# Fitting a minibinder to the strands and loops of a glycine cleavage H protein

The surface this binder covers is a patch of strands and loops with a short stretch of helix at one side, mixing valines with acidic side chains. It belongs to the probable glycine cleavage system H protein 1 of Sulfolobus acidocaldarius, and the binder is a helical miniprotein of 67 residues.

Target sequence: MSVVIDGKYLILKDRHYTETDEWILINGNIATVGITDYAQKKLKDIVGIELPQVGREVTIGEQVAVVESVKAAADIFSPLSGSVLEVNKELQSSPETINKDPYGRGWIFKLKIKDEKEVSKLLNFEQYIISIKQREGI

Starting binder: QSLLEQLEDALEVLPPRAREVADRELEVLEEYPDDPEAVEDADRALDIIIEMGRRYRAKYEEAARRQ

Modelled complex:
Amino acid sequence: MSVVIDGKYLILKDRHYTETDEWILINGNIATVGITDYAQKKLKDIVGIELPQVGREVTIGEQVAVVESVKAAADIFSPLSGSVLEVNKELQSSPETINKDPYGRGWIFKLKIKDEKEVSKLLNFEQYIISIKQREGI
Amino acid sequence: QSLLEQLEDALEVLPPRAREVADRELEVLEEYPDDPEAVEDADRALDIIIEMGRRYRAKYEEAARRQ
């Protein structure tokens, strides 16, 4: 199920979020990470991406990827500590997939979760809605 | 080096979407030359694409050296 904010920003109820506009879908000890519909709409046309190397060890809050648009570059921060298990290589040739399907085919990387206690620090969808409303002044 | 030459150099190494976007921005410059906001936005987008191409080329050259 989903919520639409201000008639334009889609938020899914089935996943976690960060204040820096990453979404996280957890299945067992594997986290799939991407950027939200809000983030991709703020960025506009995405024309490039820097993906992390598979096998890289990362800590929560560490920069792991860069999404590049005709408006700006956006750093992507790891929402959890872990190791990069998989990257979405489709984005190297088709980075606009993030614009078209940010919550599905537009996933960026997967982590093997190192510290499950960090999950409690992530935002649920209600907290993420509040974050967006505060930034948008609504 | 002209803007168009710099742009073509960048587009050689960027994903195909970059060319689609660049063509759209060039079309804005051609169709709305008297709209300063449209011109400024299009110019900025094209400059960003050029800068991306420089970074991508450096990364490709680094990868090639490792092989």

All structures and outcomes here are computed predictions, untested by experiment. Each trial makes one or two substitutions in the working design, meaning the best design so far, and is judged against it.

## Trial 1: Arg17 to Val and Met52 to Asp

Arg17, on the binder's second helix, forms a salt bridge with target Asp45 and rests against Glu96. Met52, on the third helix, touches target Val47 and Glu68. With valine and aspartate in their places, the variant looks like a far worse binder in the prediction, and the starting design stays.

The variant cannot be placed reliably on the target. Valine cannot form the salt bridge, and aspartate would bring negative charge close to Glu68, so either could be responsible.

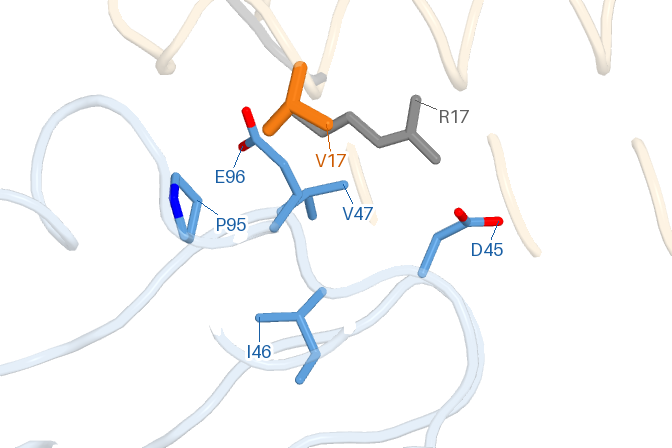
Arg17 to Val, overlaid on the earlier pose, with the old side chain gray, the new one orange and target Asp45, Ile46, Val47, Pro95 and Glu96 blue. In every panel, a dashed line is a polar contact in that particular model; the description keeps to bonds found in a majority of the models.

## Trial 2: Ala45 to Val

The binder's Ala45, on the third helix, touches Val70 in a target loop. The predicted call on valine here is essentially no change in binding, so alanine stays.

Valine still meets Val70, but binder Ile49 loses its contact with that residue. The added bulk may simply trade one hydrophobic contact for another.

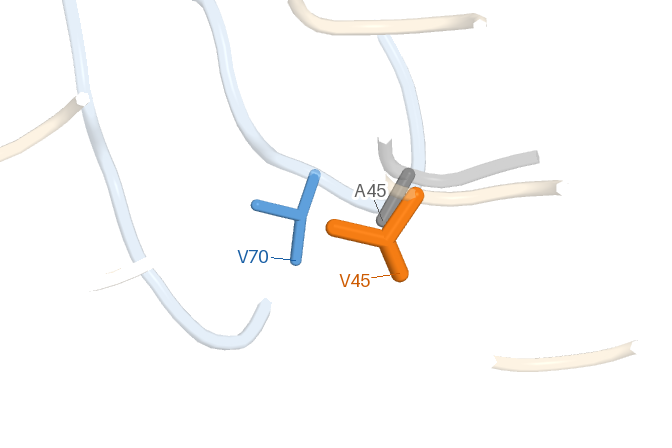
Ala45 to Val beside target Val70.

## Trial 3: Pro16 to Lys and Ile49 to Ser

Binder Pro16 starts the second helix and grazes target Ser93, while binder Ile49 leans on target Val70 from the third. Modeling suggests that with lysine and serine the binder loses much of its affinity, and neither is kept.

No dependable binding arrangement emerges. Serine removes hydrophobic bulk, and losing proline may loosen the start of the helix, but the effects cannot be separated.

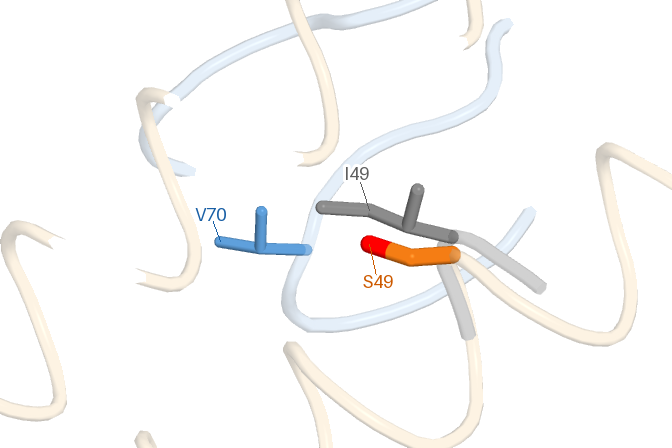
Ile49 to Ser beside target Val70.

## Trial 4: Met52 to Gln

Binder Met52, lying against target Val47 and Glu68, becomes glutamine. The substitution seems to diminish predicted affinity sharply, so methionine remains.

The binder's position becomes uncertain. Glutamine is about as long as methionine, which suggests that its polar amide is a poor replacement for a hydrophobic side chain at this stage.

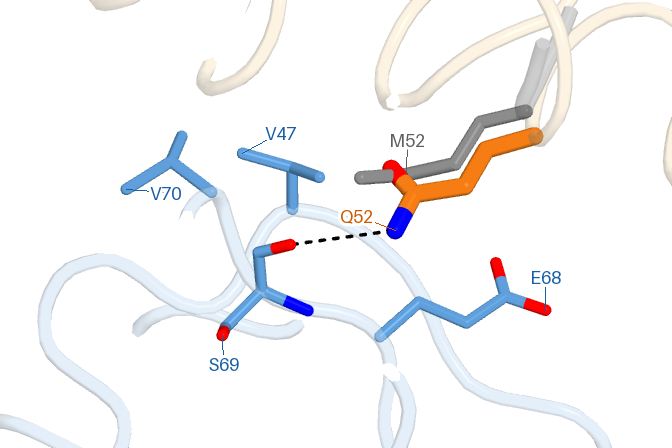
Met52 to Gln with target Val47, Glu68, Ser69 and Val70.

## Trial 5: Ile48 to Met and Met52 to Leu

On the binder's third helix, Ile48 touches target Val70 and Lys71, and Met52 touches Val47 and Glu68. The variant with Met48 and Leu52 is predicted to be a better binder and becomes the working design.

Met48 retains only the Val70 contact and Leu52 only the Glu68 contact, while binder Ala18 now meets target Val47. The helices may settle more comfortably, but the contacts do not clearly explain the gain, and neither substitution can take the credit alone.

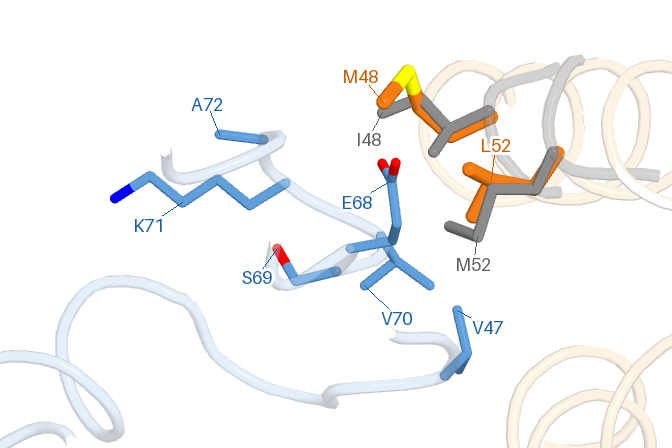
Ile48 to Met and Met52 to Leu with target Val47 and Glu68 through Ala72.

## Trial 6: Arg17 to Tyr

Binder Arg17 pairs with target Asp45 and lies against Glu96. For tyrosine here, the prediction is enhanced binding, and Tyr17 is carried forward.

Tyrosine hydrogen bonds to Asp45 and presses against both Asp45 and Glu96. Its rigid ring probably offers a broad contact surface while preserving a polar link. An acidic neighborhood does not necessarily call for a positive charge.

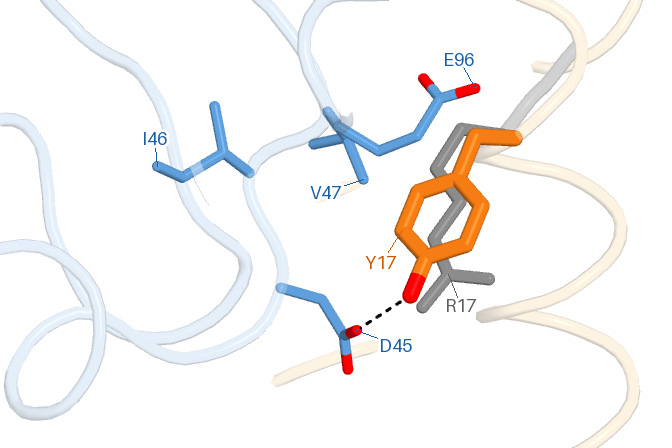
Arg17 to Tyr with target Asp45, Ile46, Val47 and Glu96.

## Trial 7: Leu52 to Tyr

Binder Leu52 contacts only target Glu68. Modeling suggests that the binder gains affinity with tyrosine, so Tyr52 joins the working design.

The new side chain lies against target Val47, Glu68, Ser69 and Ala73, and hydrogen bonds to the backbone of Ser69, Ala72 and Ala73. Elsewhere on the binder, Met48 reaches target Ala72, Tyr56 touches and hydrogen bonds to Glu68, and Ile49 eases away from Val70. The likely advantage is that the ring fills space leucine leaves open and delivers a hydroxyl to the target's main chain.

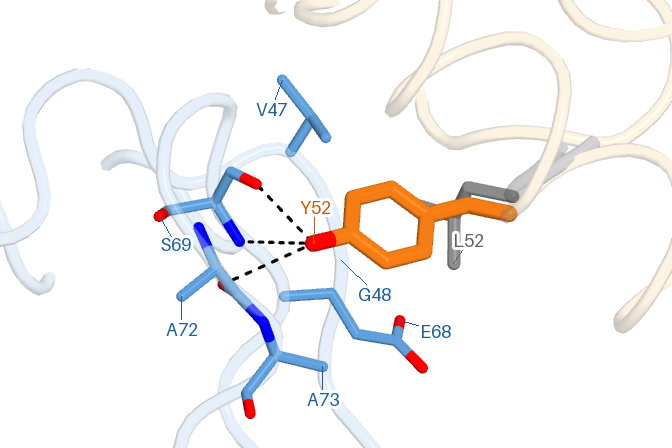
Leu52 to Tyr with target Val47, Gly48, Glu68, Ser69, Ala72 and Ala73.

## Trial 8: Pro15 to Met and Tyr56 to Asn

Pro15, in a binder loop, sits against target Ser93 and Pro95. Tyr56, on the third helix, hydrogen bonds to target Glu68 and the backbone of target Ile49. Methionine and asparagine together seem to cut predicted affinity greatly, and both are dropped.

The complex is left poorly defined. Methionine may make the loop too flexible, and asparagine may be too short to reach tyrosine's partners.

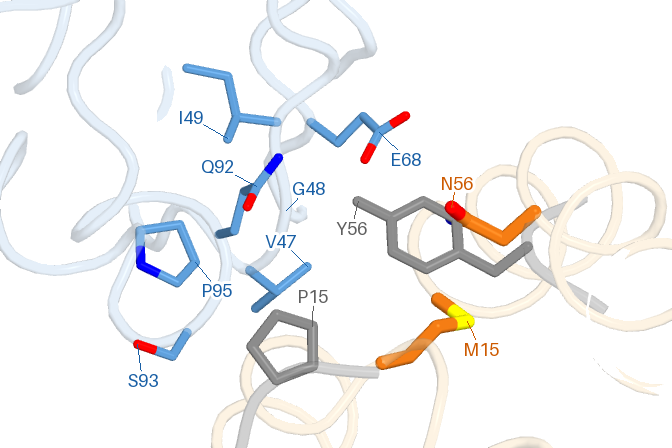
Pro15 to Met and Tyr56 to Asn, overlaid on the earlier pose, near target Ile49, Glu68, Ser93 and Pro95.

## Trial 9: Ile49 to Val

Binder Ile49 now only brushes target Val47 and Val70. The valine variant looks like a much worse binder in the model, so isoleucine stays.

Removing a single carbon leaves no trustworthy placement, which such faint target contacts do not explain. Ile49 may instead support the packing between the binder's own helices.

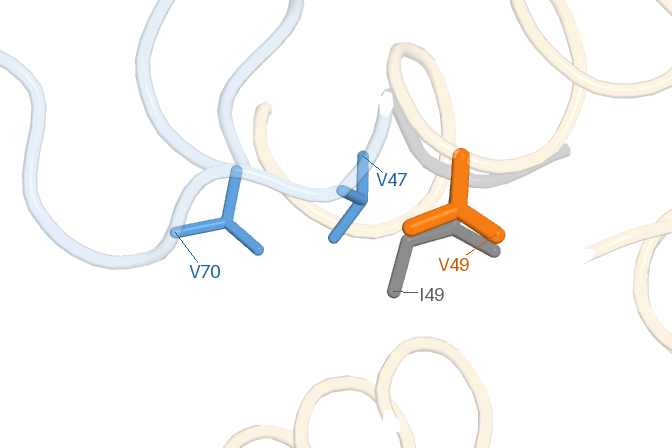
Ile49 to Val with target Val47 and Val70.

## Trial 10: Tyr17 to Ser

Binder Tyr17 hydrogen bonds to target Asp45 and lies against it and Glu96. The predicted call on serine is greatly reduced binding, and tyrosine is retained.

Serine touches and hydrogen bonds to Glu96 but gives up Asp45. Although binder Ile49 regains Val70, Tyr52 no longer rests against target Ala73, and Tyr56 loses its hydrogen bonds to target Ile49 and Glu68. The ring at position 17 apparently helps seat the whole interface.

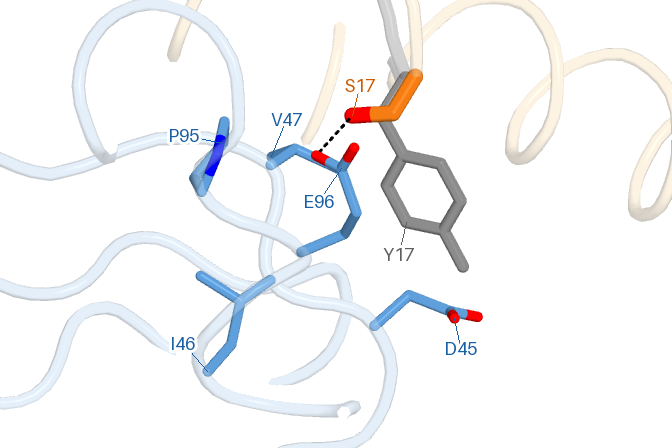
Tyr17 to Ser with target Asp45, Ile46, Val47, Pro95 and Glu96.

## Trial 11: Ala18 to Ile

Ala18, on the binder's second helix, meets target Val47. Modeling suggests a large loss of affinity with isoleucine, so alanine stays.

No clear binding mode is found. The methyl group probably fills the available gap already, and a branched side chain would push the helix away.

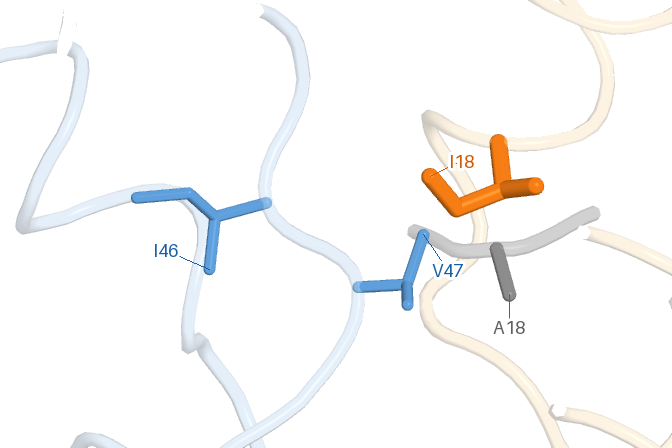
Ala18 to Ile with target Ile46 and Val47.

## Trial 12: Ala18 to Leu and Arg44 to Ile

Binder Ala18 touches target Val47, while Arg44 on the third helix skims target Val70 and Lys71. Leucine and isoleucine here seem to diminish computed affinity severely, and neither is adopted.

The binder again lacks a reliable position. Crowding at position 18 would fit the previous trial, though the substitution at 44 may contribute.

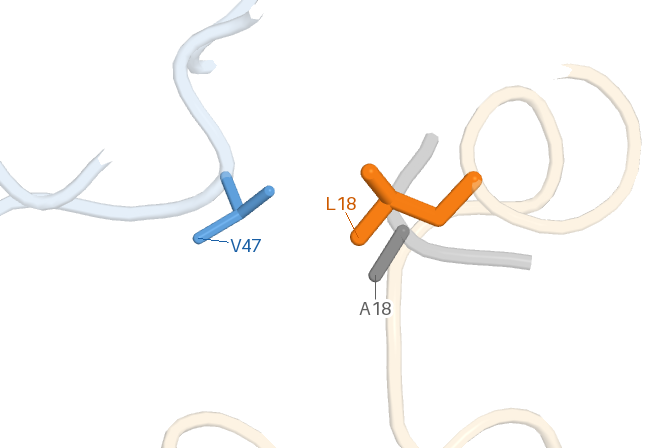
Ala18 to Leu beside target Val47.

## Trial 13: Pro16 to Tyr and Met48 to Leu

Binder Pro16 makes glancing contact with target Ser93, and Met48 lies across target Val70 and Ala72. With tyrosine and leucine, the variant is predicted to be a far worse binder than the working design and is set aside.

There is no credible complex to inspect. Proline may be needed to shape the start of the helix, or branched leucine may fit the target loop less well than flexible methionine.

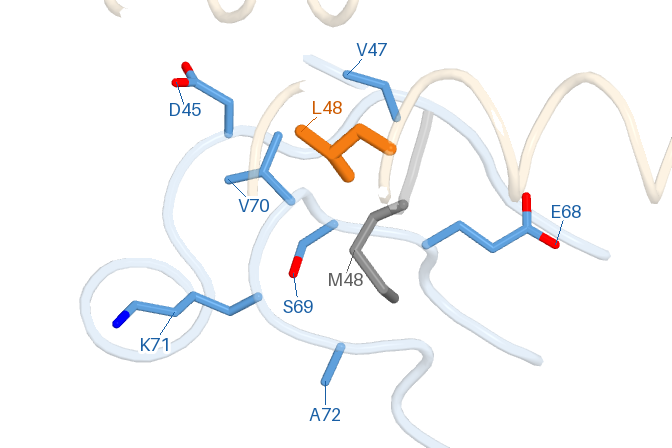
Met48 to Leu, overlaid on the earlier pose, with target Asp45, Val47 and Glu68 through Ala72.

## Trial 14: Tyr17 to Asn

Binder Tyr17, spanning target Asp45 and Glu96, becomes asparagine. The prediction is much weaker binding, so tyrosine stays.

The variant's placement is unresolved. Asparagine, like serine, can hydrogen bond, so the missing ingredients are probably reach and contact area.

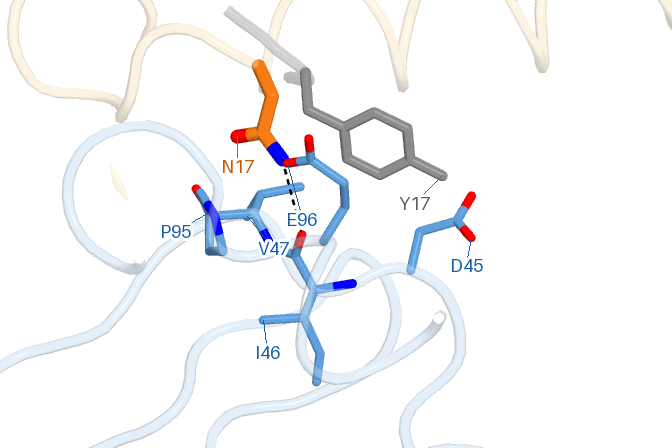
Tyr17 to Asn with target Asp45, Ile46, Val47, Pro95 and Glu96.

## Trial 15: Val21 to Asn and Ala45 to Leu

Val21, on the binder's second helix, contacts target Asp45 and Val47, and binder Ala45 faces target Val70. Modeling suggests that affinity falls steeply with asparagine and leucine, and the pair is discarded.

No convincing arrangement results. Asparagine would put a polar group against Val47, while leucine could crowd Val70, and either might do the damage.

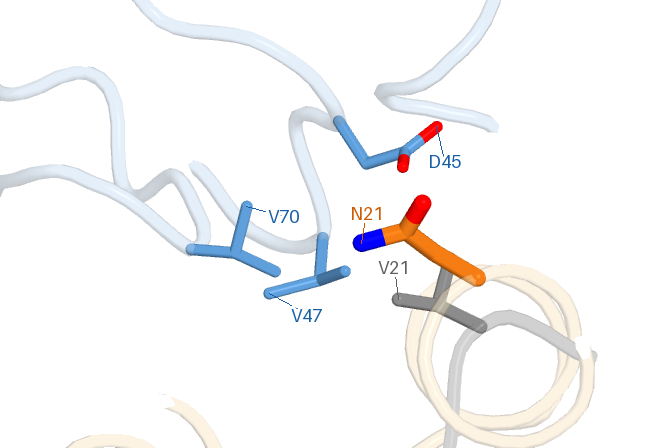
Val21 to Asn, overlaid on the earlier pose, with target Asp45, Val47 and Val70.

## Trial 16: Val21 to Ala

Here binder Val21, against target Asp45 and Val47, changes alone. Alanine seems to lower predicted affinity greatly, so valine remains.

The model cannot settle on a placement. Since alanine is also nonpolar, the position likely needs valine's volume to close the gap to the target.

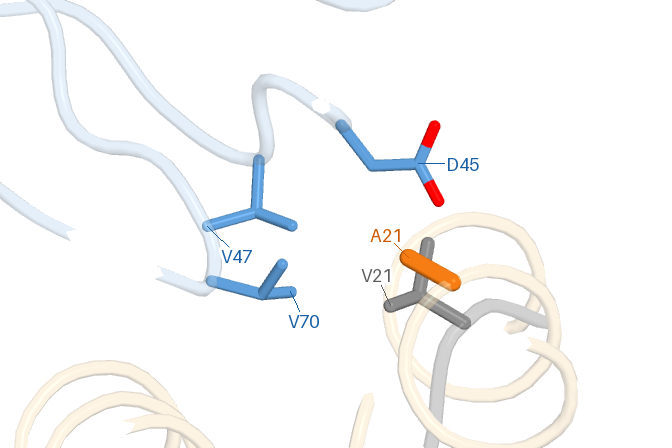
Val21 to Ala with target Asp45, Val47 and Val70.

## Trial 17: Arg44 to Gln and Tyr56 to His

Binder Arg44 only just reaches target Val70 and Lys71. Binder Tyr56 rests against target Glu68 and hydrogen bonds to it and to the target's Ile49 backbone. The variant with glutamine and histidine looks like a better binder in the prediction, and both are carried forward.

Gln44 hydrogen bonds to the backbone of Lys71. His56 preserves the Glu68 interactions but loses the bond to Ile49. The new backbone bond, less positive charge near Lys71 or the smaller ring could each help, and neither substitution is tested alone.

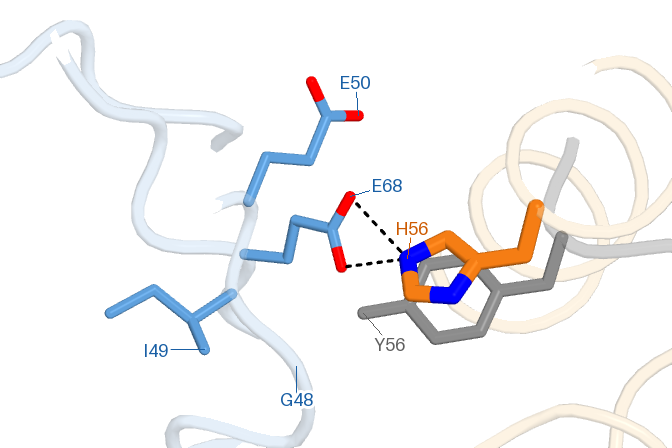
Tyr56 to His with target Gly48, Ile49, Glu50 and Glu68.

## Trial 18: Met48 to Ile and Tyr52 to Met

Binder Met48 covers target Val70 and Ala72, while Tyr52 reaches past Val47 and Glu68 to the target backbone. The predicted call on restoring both starting residues is greatly reduced binding, so the working design stands.

Ile48 touches Val70 and Lys71, Met52 touches Val47 and Glu68, and binder Tyr17 picks up Val47. However, the backbone hydrogen bonds from positions 52 and 44 disappear, and His56 no longer rests against Glu68. Losing those anchors probably matters, though position 48 may share the blame.

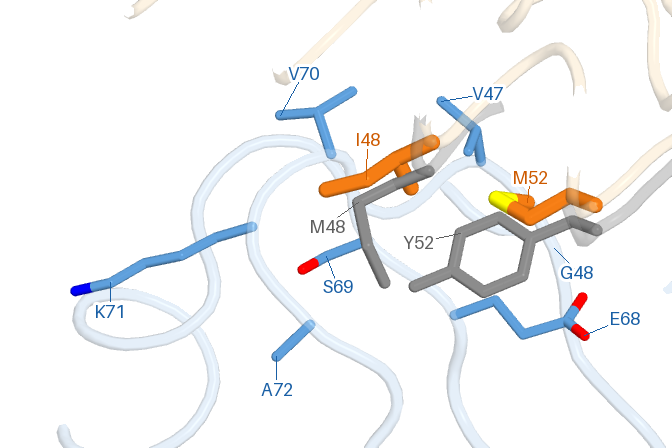
Met48 to Ile and Tyr52 to Met with target Val47, Gly48 and Glu68 through Ala72.

## Trial 19: Tyr52 to Gln

Binder Tyr52 lies over target Val47 and Glu68 and bonds to the backbone of Ser69, Ala72 and Ala73. Modeling suggests that the binder loses affinity with glutamine, so tyrosine is kept.

Glutamine still touches Val47 and Glu68 and bonds to Ser69 and Ala72, but misses Ala73. Binder Met48, Ile49 and Arg55 gain contacts, while Gln44 loses its backbone bond, His56 its packing against Glu68, and Lys59 its salt bridge with target Glu50. Glutamine appears to mimic some of tyrosine's bonding without filling the same space. Unlike in trial 4, the binder stays seated, perhaps supported by the intervening substitutions.

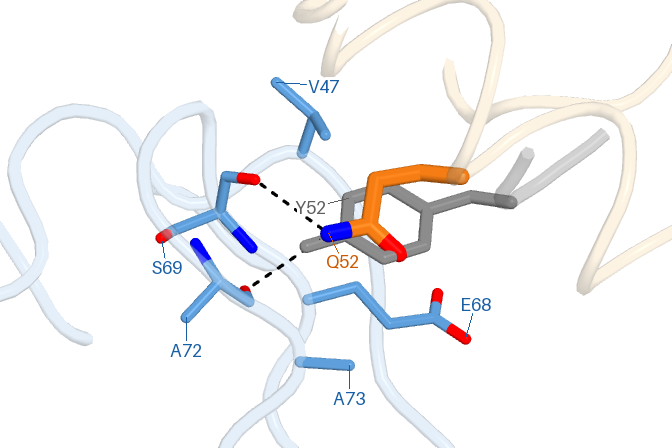
Tyr52 to Gln with target Val47, Glu68, Ser69, Ala72 and Ala73.

## The resulting design and what this target wants

The best design overall comes from trial 17 and is predicted to bind far better than the start, with a confidently modelled interface. It carries Arg17 to Tyr, Arg44 to Gln, Ile48 to Met, Met52 to Tyr and Tyr56 to His.

Final binder: QSLLEQLEDALEVLPPYAREVADRELEVLEEYPDDPEAVEDADQALDMIIEYGRRHRAKYEEAARRQ

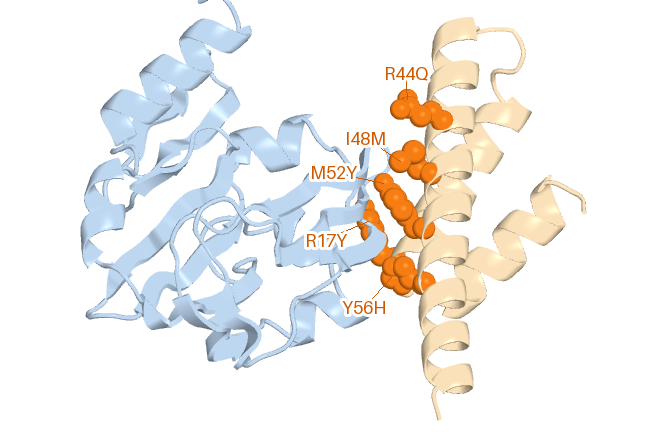
The final complex, with the target pale blue, the binder pale orange and side chains that differ from the start as orange spheres.

The predictions favor tyrosine at binder positions 17 and 52, combining a broad ring with hydrogen bonding. Tyr17 spans target Asp45 and Glu96, and Tyr52 reaches the backbone of Ser69, Ala72 and Ala73. Around target Val47 and Val70, they favor closely sized nonpolar side chains: alanine at 18, valine at 21, and alanine or valine at 45. Isoleucine is preferred at 49 despite its slight contact.

Binder Met48, Gln44 and His56 suit the stretch from target Glu68 to Ala72, although their support comes from paired substitutions, as does the case for keeping Pro15 and Pro16. Salt bridges join binder Arg24 to target Asp45, and Arg55 and Lys59 to Glu50, while binder Glu25 sits near the like-charged Asp45. No trial varies these charged binder positions.

The predictions argue against short polar residues at 17, added bulk at 18, smaller side chains at 21 or 49, and giving up the ring at 52.